Designing a minibinder against a bacterial transposase

The target is a bacterial transposase, or possibly one domain of it; enzymes of this kind move segments of DNA. The site of interest is a largely helical surface in the C-terminal part of the chain shown.

Target sequence: MKKDHLTLTENDRTTLEGLLAKGTLAVKTFKRATALLELDRGKTLRAVAETLDVTYTTVAAWRNGYRTKGLDCLYDAPRSGRPIVIDGAQRAKVTALACSDAPEGHDRWTLRLLAEKVVEAGFCETISHTMVGTILKKTS

Starting binder, 63 residues: MEKEIKKFIKKILKSPDGKFKINYHEYFKLKKYYRIYKHKKYKSKSSHNIYLFLKYLLEEFEQ

Predicted complex (target, then binder):
Amino acid sequence: MKKDHLTLTENDRTTLEGLLAKGTLAVKTFKRATALLELDRGKTLRAVAETLDVTYTTVAAWRNGYRTKGLDCLYDAPRSGRPIVIDGAQRAKVTALACSDAPEGHDRWTLRLLAEKVVEAGFCETISHTMVGTILKKTS
Amino acid sequence: MEKEIKKFIKKILKSPDGKFKINYHEYFKLKKYYRIYKHKKYKSKSSHNIYLFLKYLLEEFEQ
Repeated sequence: MKKDHLTLTENDRTTLEGLLAKGTLAVKTFKRATALLELDRGKTLRAVAETLDVTYTTVAAWRNGYRTKGLDCLYDAPRSGRPIVIDGAQRAKVTALACSDAPEGHDRWTLRLLAEKVVEAGFCETISHTMVGTILKKTS
Repeated sequence: MEKEIKKFIKKILKSPDGKFKINYHEYFKLKKYYRIYKHKKYKSKSSHNIYLFLKYLLEEFEQ
């Protein structure tokens, strides 16, 4: 498990510690900075992943990003291919709209009304009421 | 809790596409609320929608 160890440069360690002390980091930057510091202290990928509530594969990717780019890995979230389907941010906005009050003149949301308003708001370029139903009925 | 979640919903609905960010303190609070909703045995339609909102939002930020 010590084979997963990462060694930060002294400058990078000091930079990461300073960033965390300010407490204003975006969530993904905070998790990455914390993960790098914990790996530097000798913690395993699994231990770090458990602490941060992410997969060990995610932590490994962050470690590899540091080895490749140094601290630039904190801020360079690659945009992997443009999704053709509705992505996670769009799903969050669809559900956020569903949680809000129905428009004036309507007692409650319908799937067709939601799909219409999602497109009007620009959350999606297009979406069917069937897809809205899928998003709202998907459970774990 | 629900009042704070509704504030986040309004904030996200008003934000420009792709420009909404949450800070570390907001994330931790939302994660806590997500766990509460996840463990509910029964969810009304309203509670179910809130659960899905929190799930999708946190998945987006946890990448």

The site takes in a helical stretch from target Gly88 to Cys99, helical Ile135 and Leu136, and loop residues Ser100, Phe123, Lys137 and Lys138. All structures and outcomes here are computed, not measured, with each effect judged at the modelled interface.

Substitutions always refer to the binder, and each mutant is built on and compared with the current lead, the best design so far. At first that is the starting binder, which has no reliably predicted position on the target.

Q: What does F20D do in a binder loop?

A: The predicted effect is negative. A charged carboxylate replaces an aromatic ring, but neither design docks convincingly, so no particular contact can be blamed.

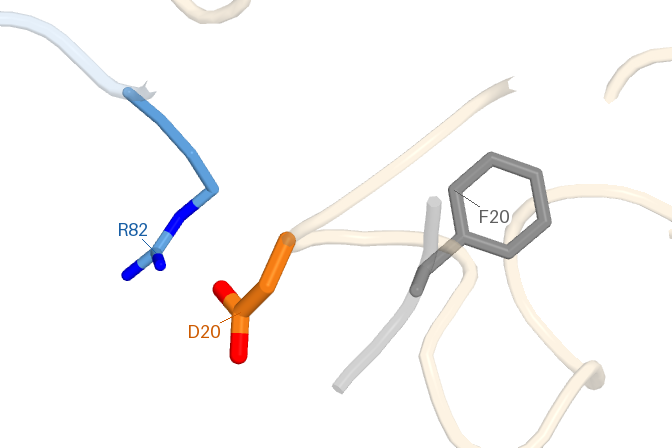
F20D near target Arg82, with the earlier binder overlaid on the mutant's pose; in close-ups the old side chain is gray, the new one orange and target residues blue. Only one of the repeated predictions is pictured each time, with dashes for its possible hydrogen bonds; some don't hold up in repeat predictions, and the text doesn't count them.

Q: How does L13I fare in helix 1?

A: Predicted binding is essentially unchanged. Isoleucine keeps leucine's size and hydrophobicity while moving the branch nearer the backbone. The binder's placement stays uncertain, and Leu13 is retained.

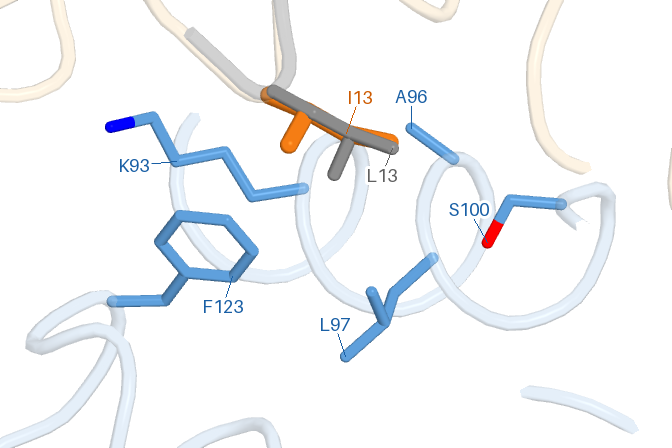
L13I with target Lys93, Ala96, Leu97, Ser100 and Phe123.

Q: What follows from F53L/Y56W in helix 3?

A: This mutant is expected to be a weaker binder. One ring becomes aliphatic and the other grows, with no dependable docking before or after to explain the decline.

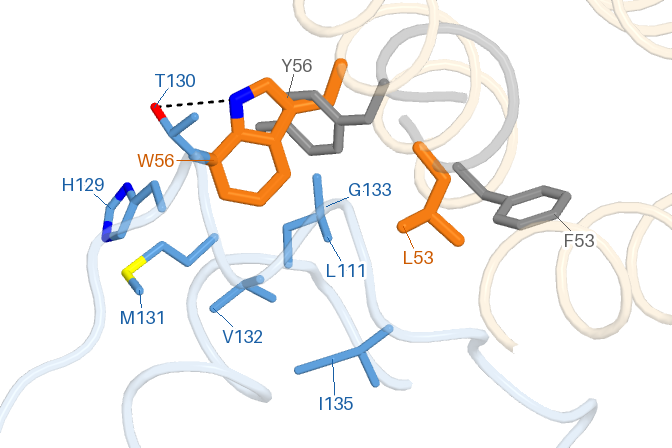
F53L/Y56W with target residues including Leu111, His129, Met131 and Ile135.

Q: What about I9K/L13Y, both in helix 1?

A: The pair has a negative predicted effect. Two aliphatic side chains give way to a charge and a phenol. That makes the helix more polar, although without a settled complex the cause remains unknown.

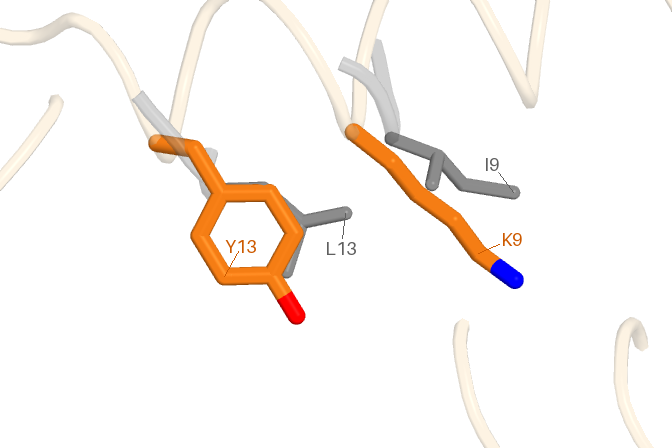
I9K/L13Y, with the earlier binder overlaid on the mutant's pose and no target residue near enough to draw.

Q: How does S15L/F61Y compare with the current lead?

A: Weaker binding is predicted. The binder loses a hydroxyl at loop position 15 and gains one in helix 3. Neither version has trustworthy contacts to interpret.

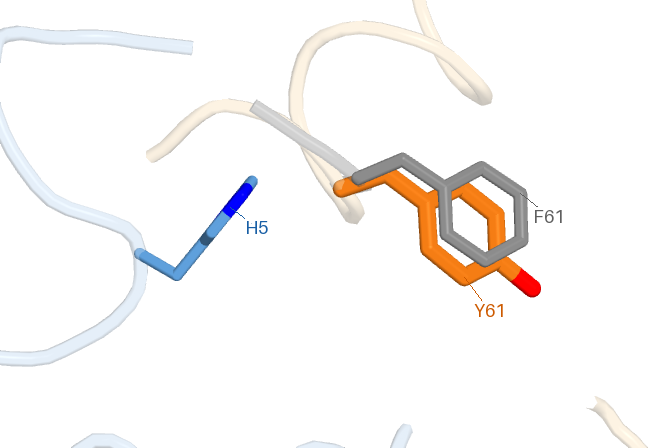
F61Y near target His5, with the earlier binder overlaid on the mutant's pose.

Q: What happens with H25S/E62Q, in helices 2 and 3?

A: The prediction barely moves. Neither the small Ser25 nor the uncharged Gln62 holds a consistent contact with the target, and the pair is not kept.

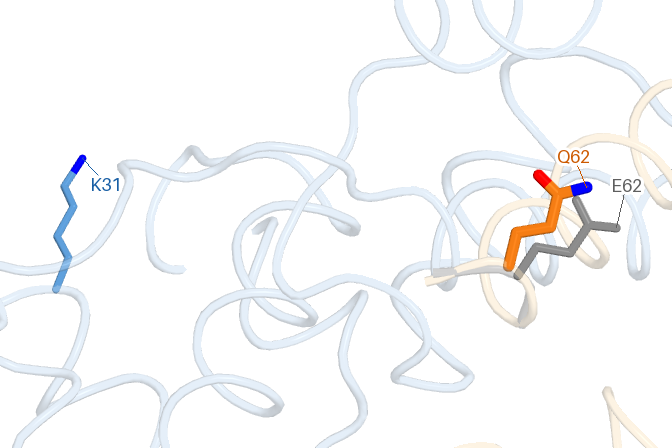
E62Q with target Lys31.

Q: What is the effect of N49L in helix 3?

A: Binding is expected to stay about the same. Binder Leu49 rests against target Ala98, a reasonable nonpolar pairing, whereas Asn49 has no reliable placement. A plausible new contact need not improve a design, and the starting binder remains the current lead.

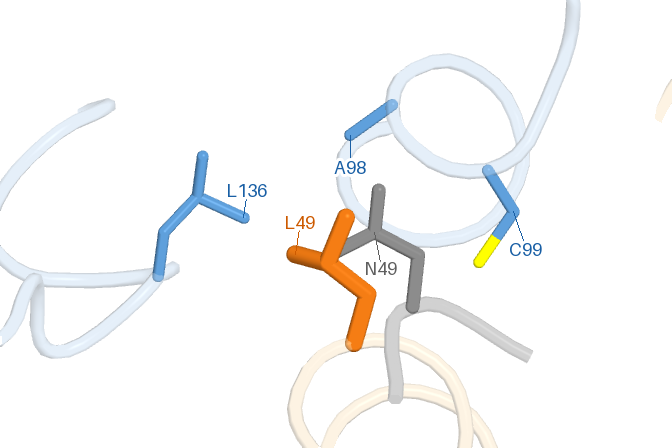
N49L with target Ala98, Cys99 and Leu136.

Q: Where does Y27V/F53T leave the binder?

A: It is expected to bind more weakly. Aromatic rings in helices 2 and 3 become small, beta-branched side chains, which generally suit helices less well. Docking is unresolved in both designs, so that explanation is only a possibility.

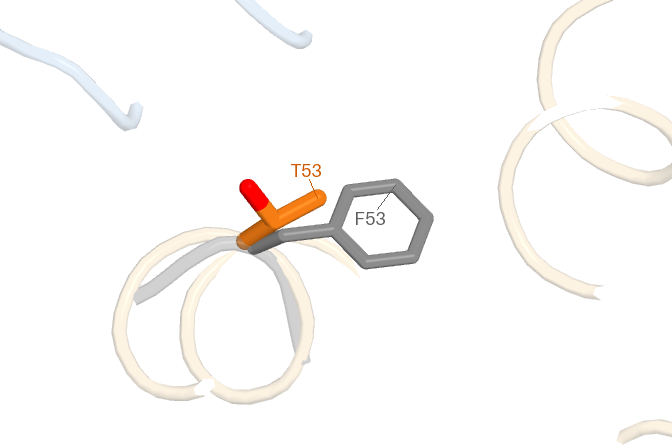
F53T, with the earlier binder overlaid on the mutant's pose and no target residue within drawing range.

Q: What does R35I do in helix 2?

A: Its predicted effect is negative. A long, positively charged side chain becomes a compact hydrophobic one, but there is no credible interface in either model to show why this matters.

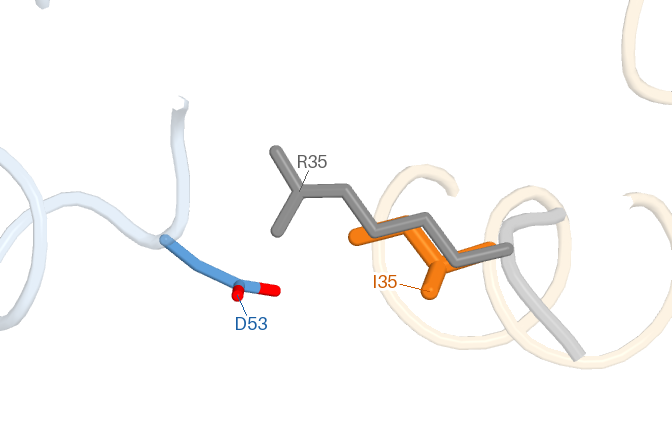
R35I near target Asp53, with the earlier binder overlaid on the mutant's pose.

Q: How does K45R/E60Y, in helix 3, turn out?

A: The predicted effect is positive, and this mutant becomes the current lead. Where the starting binder has no definite contacts, Tyr60 now lies against target Ala89. A ring plausibly covers that small nonpolar side chain better than glutamate can. Binder Arg45 sits near target Lys138, a meeting of positive charges that does not obviously help. Since the substitutions arrive together, neither can take sole credit.

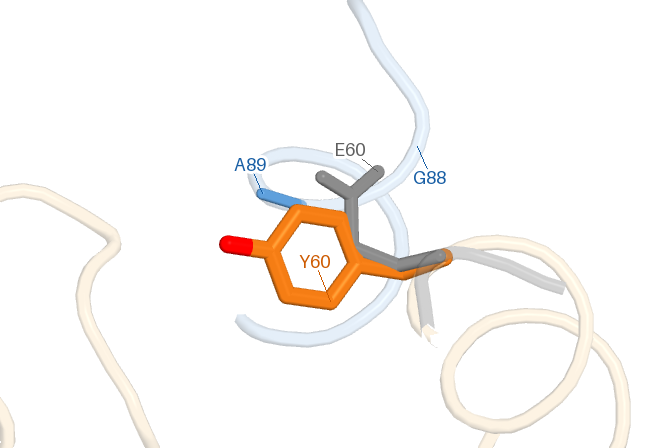
E60Y with target Gly88 and Ala89.

Q: What comes of H48Q/E62Q, also in helix 3?

A: This mutant is expected to be a stronger binder, and both substitutions join the current lead. Binder His48 donates a hydrogen bond to the backbone of target Leu136, while Gln48 only grazes Leu136 and Lys137. Position 62 stays out of regular contact either way. The contacts therefore do not explain the gain, and neither substitution is tested alone.

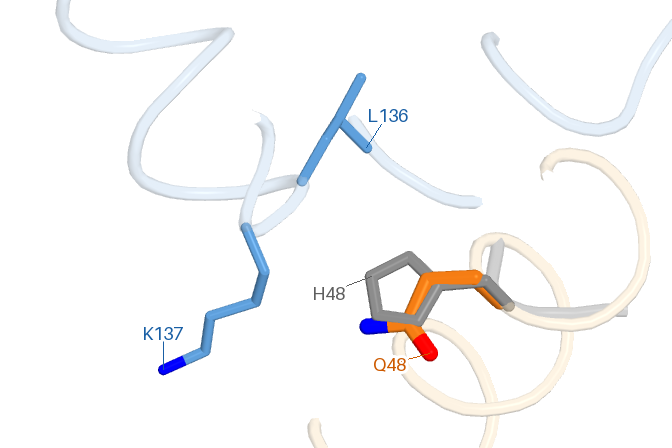
H48Q with target Leu136 and Lys137.

Q: What does F20D do in this newer background?

A: The predicted effect is strongly negative. In the current lead, binder Phe20 nestles against target Ala89 and Lys93; with Asp20, the model no longer places the binder reliably. Aspartate might seem a natural partner for lysine, but lysine also has a hydrocarbon stem. This patch appears to favor a nonpolar ring over a short, charged group.

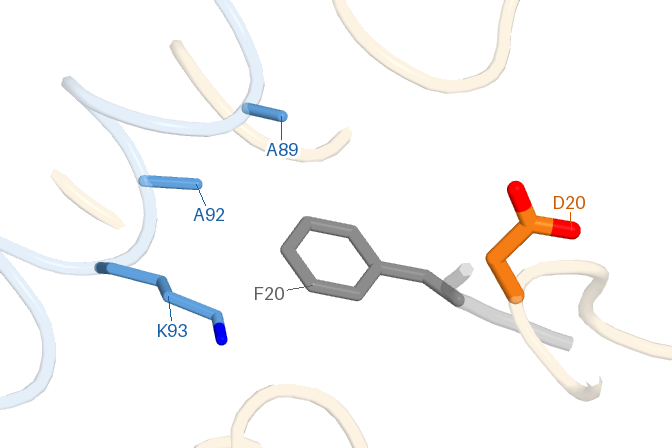
F20D overlaid on the current lead's pose, with target Ala89, Ala92 and Lys93.

Q: And I22L, at a nearby loop position?

A: A much stronger binder is predicted, and Leu22 is carried into the current lead. Neither isoleucine nor leucine makes lasting contact with the target here, so direct contacts cannot account for the result. Moving the branch may help the loop or the binder's core support the interface, but that is an inference.

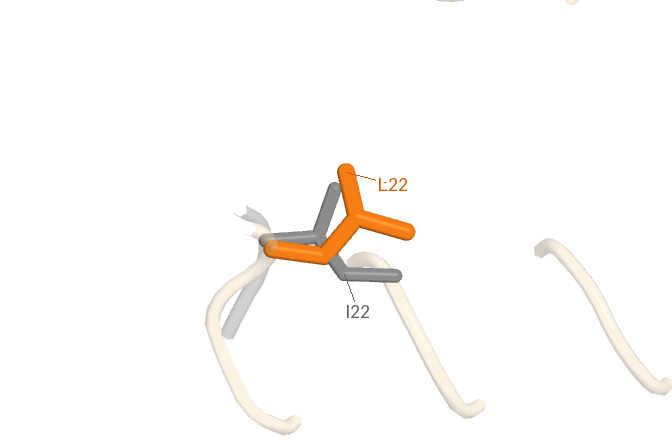
I22L, with no target residue close enough to draw.

Q: What is the outcome of L13F/Y60K?

A: Predicted binding weakens sharply. Binder Leu13 in helix 1 fits against target Ala96, Leu97 and Phe123, while Tyr60 in helix 3 covers Ala89. The mutant has no dependable docking. Phenylalanine may fit the first patch poorly, or lysine may be a poor replacement for the ring at the second; the pair cannot distinguish these causes.

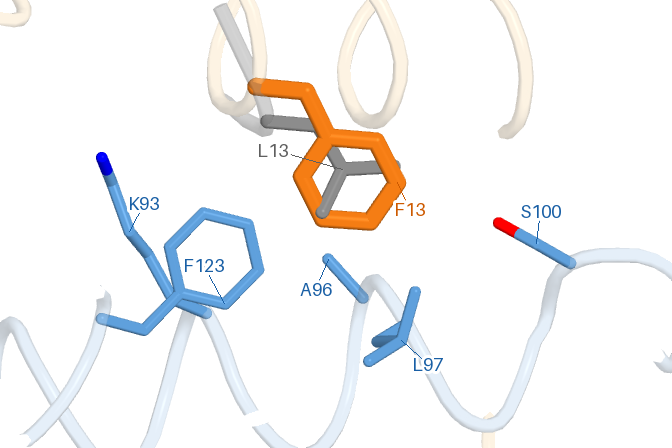
L13F overlaid on the current lead's pose, with target Lys93, Ala96, Leu97, Ser100 and Phe123.

Q: How does the binder respond to P16V/R45F?

A: The predicted effect is markedly negative. Binder Pro16, in a loop, only brushes target Lys93. Arg45 leans on target Lys138 despite their shared charge and hydrogen-bonds to the backbone of Leu136. Phenylalanine removes the repulsion but cannot donate that bond, and valine lacks proline's restraint on the loop. Either change could explain why the placement becomes uncertain.

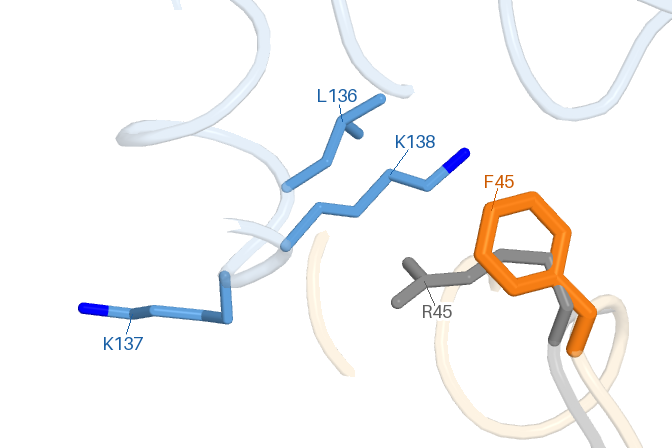
R45F overlaid on the current lead's pose, with target Leu136, Lys137 and Lys138.

Q: What does I50D/F53Y do to helix 3?

A: This mutant is expected to be a far weaker binder, and its docking is unresolved. In the current lead, Ile50 lightly touches target Cys99, and Phe53 presses on Thr95 and Ala96. Adding a charge and a hydroxyl beside this largely nonpolar surface may be costly, since buried polar groups need partners. Their separate effects are unknown.

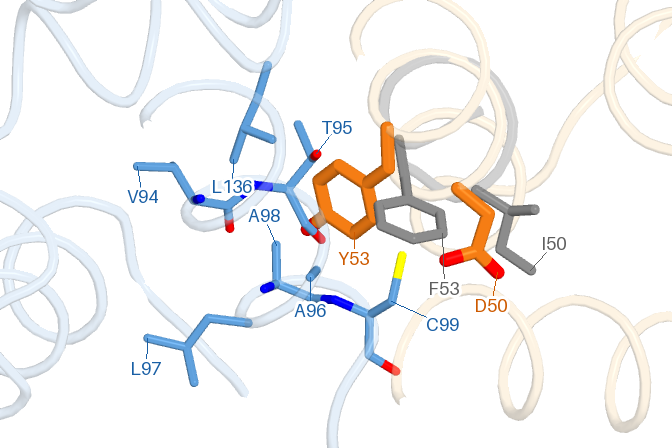
I50D/F53Y overlaid on the current lead's pose, with target residues including Thr95, Ala96 and Cys99.

Q: How does L13M/Y56R perform?

A: A large negative effect is predicted, with no convincing complex. Binder Tyr56 in helix 3 lies across target Arg91, Ala92, Thr95 and Ile135 and hydrogen-bonds to the Ile135 backbone. Arginine removes the ring and could bring positive charge near Arg91. Methionine also alters Leu13's fit against target Ala96, Leu97 and Phe123, so the loss cannot be assigned to position 56 alone.

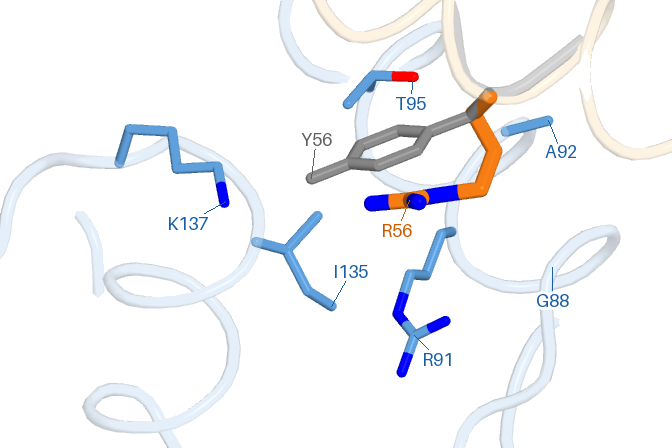
Y56R overlaid on the current lead's pose, with target residues including Arg91, Ala92, Thr95 and Ile135.

Q: What happens with L13V/F53M?

A: Binding is expected to be much weaker, and again no clear placement emerges. Both new side chains are hydrophobic, but valine has less reach than Leu13 toward target Ala96, Leu97 and Phe123, and methionine lacks the flat face Phe53 offers Thr95 and Ala96. Shape appears to matter at one or both positions.

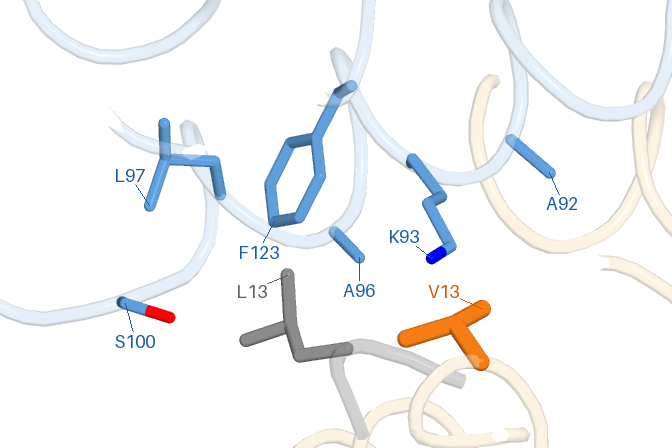
L13V overlaid on the current lead's pose, with target residues including Ala96, Leu97 and Phe123.

Q: What is the effect of I9M in helix 1?

A: The predicted effect is strongly negative. Met9 meets target Ala96 and Cys99 just as Ile9 does, but the binder shifts. Its Leu13 picks up target Lys93, Phe53 picks up Ala92, and Tyr60 reaches Gly88. Meanwhile, Phe20 loses Ala89 and Lys93, and Phe53 loses Thr95. The longer, more flexible methionine seems to keep the local contacts at the expense of the wider fit.

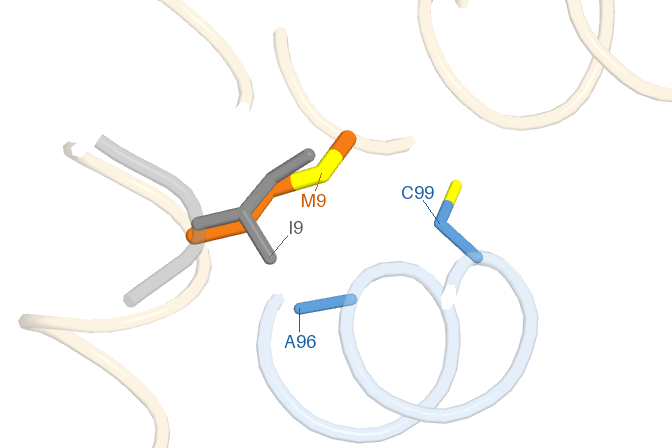
I9M with target Ala96 and Cys99, the earlier binder overlaid on the mutant's pose.

The best design overall carries I22L/K45R/H48Q/E60Y/E62Q. It has a confidently modelled interface and is expected to be a far stronger binder than the start.

Final sequence: MEKEIKKFIKKILKSPDGKFKLNYHEYFKLKKYYRIYKHKKYKSRSSQNIYLFLKYLLEYFQQ

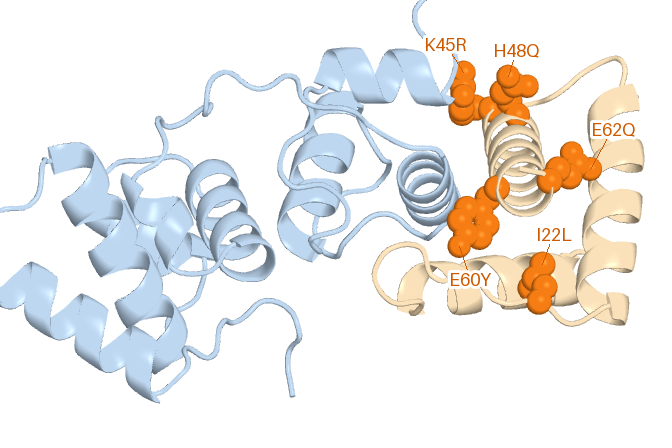
The final complex, with the target pale blue, the binder pale orange and side chains that differ from the start as orange spheres.

For this target, the predictions favor a closely fitted, mostly nonpolar face. In binder helix 1, that means aliphatic side chains: Ile9 against target Ala96 and Cys99, Ile12 against Lys93, and Leu13 against Ala96, Leu97 and Phe123. In the following loop, the Ser15 backbone hydrogen-bonds to target Lys93, and the Phe20 ring covers Ala89, Ala92 and Lys93.

Helix 3 supplies more rings: Phe53 on target Thr95 and Ala96, Tyr60 on Ala89, and Tyr56 across Arg91, Ala92, Thr95 and Ile135, with a hydrogen bond to the Ile135 backbone. Binder Leu52 rests on target Leu136 and Lys137, and Arg45 provides a long hydrogen-bond donor for the Leu136 backbone. Leucine is favored over isoleucine at binder position 22, although it makes no regular target contact.

The clearest things to avoid, according to single substitutions, are aspartate at position 20 and methionine at position 9. Paired substitutions also argue against reshaping Leu13 or Phe53, adding polarity at positions 50 and 53, replacing Tyr56 or Tyr60 with positive charges, and altering Pro16 and Arg45 together, though individual blame is uncertain. Ile12 and Leu52 are never varied, so their roles rest on modelled contacts alone.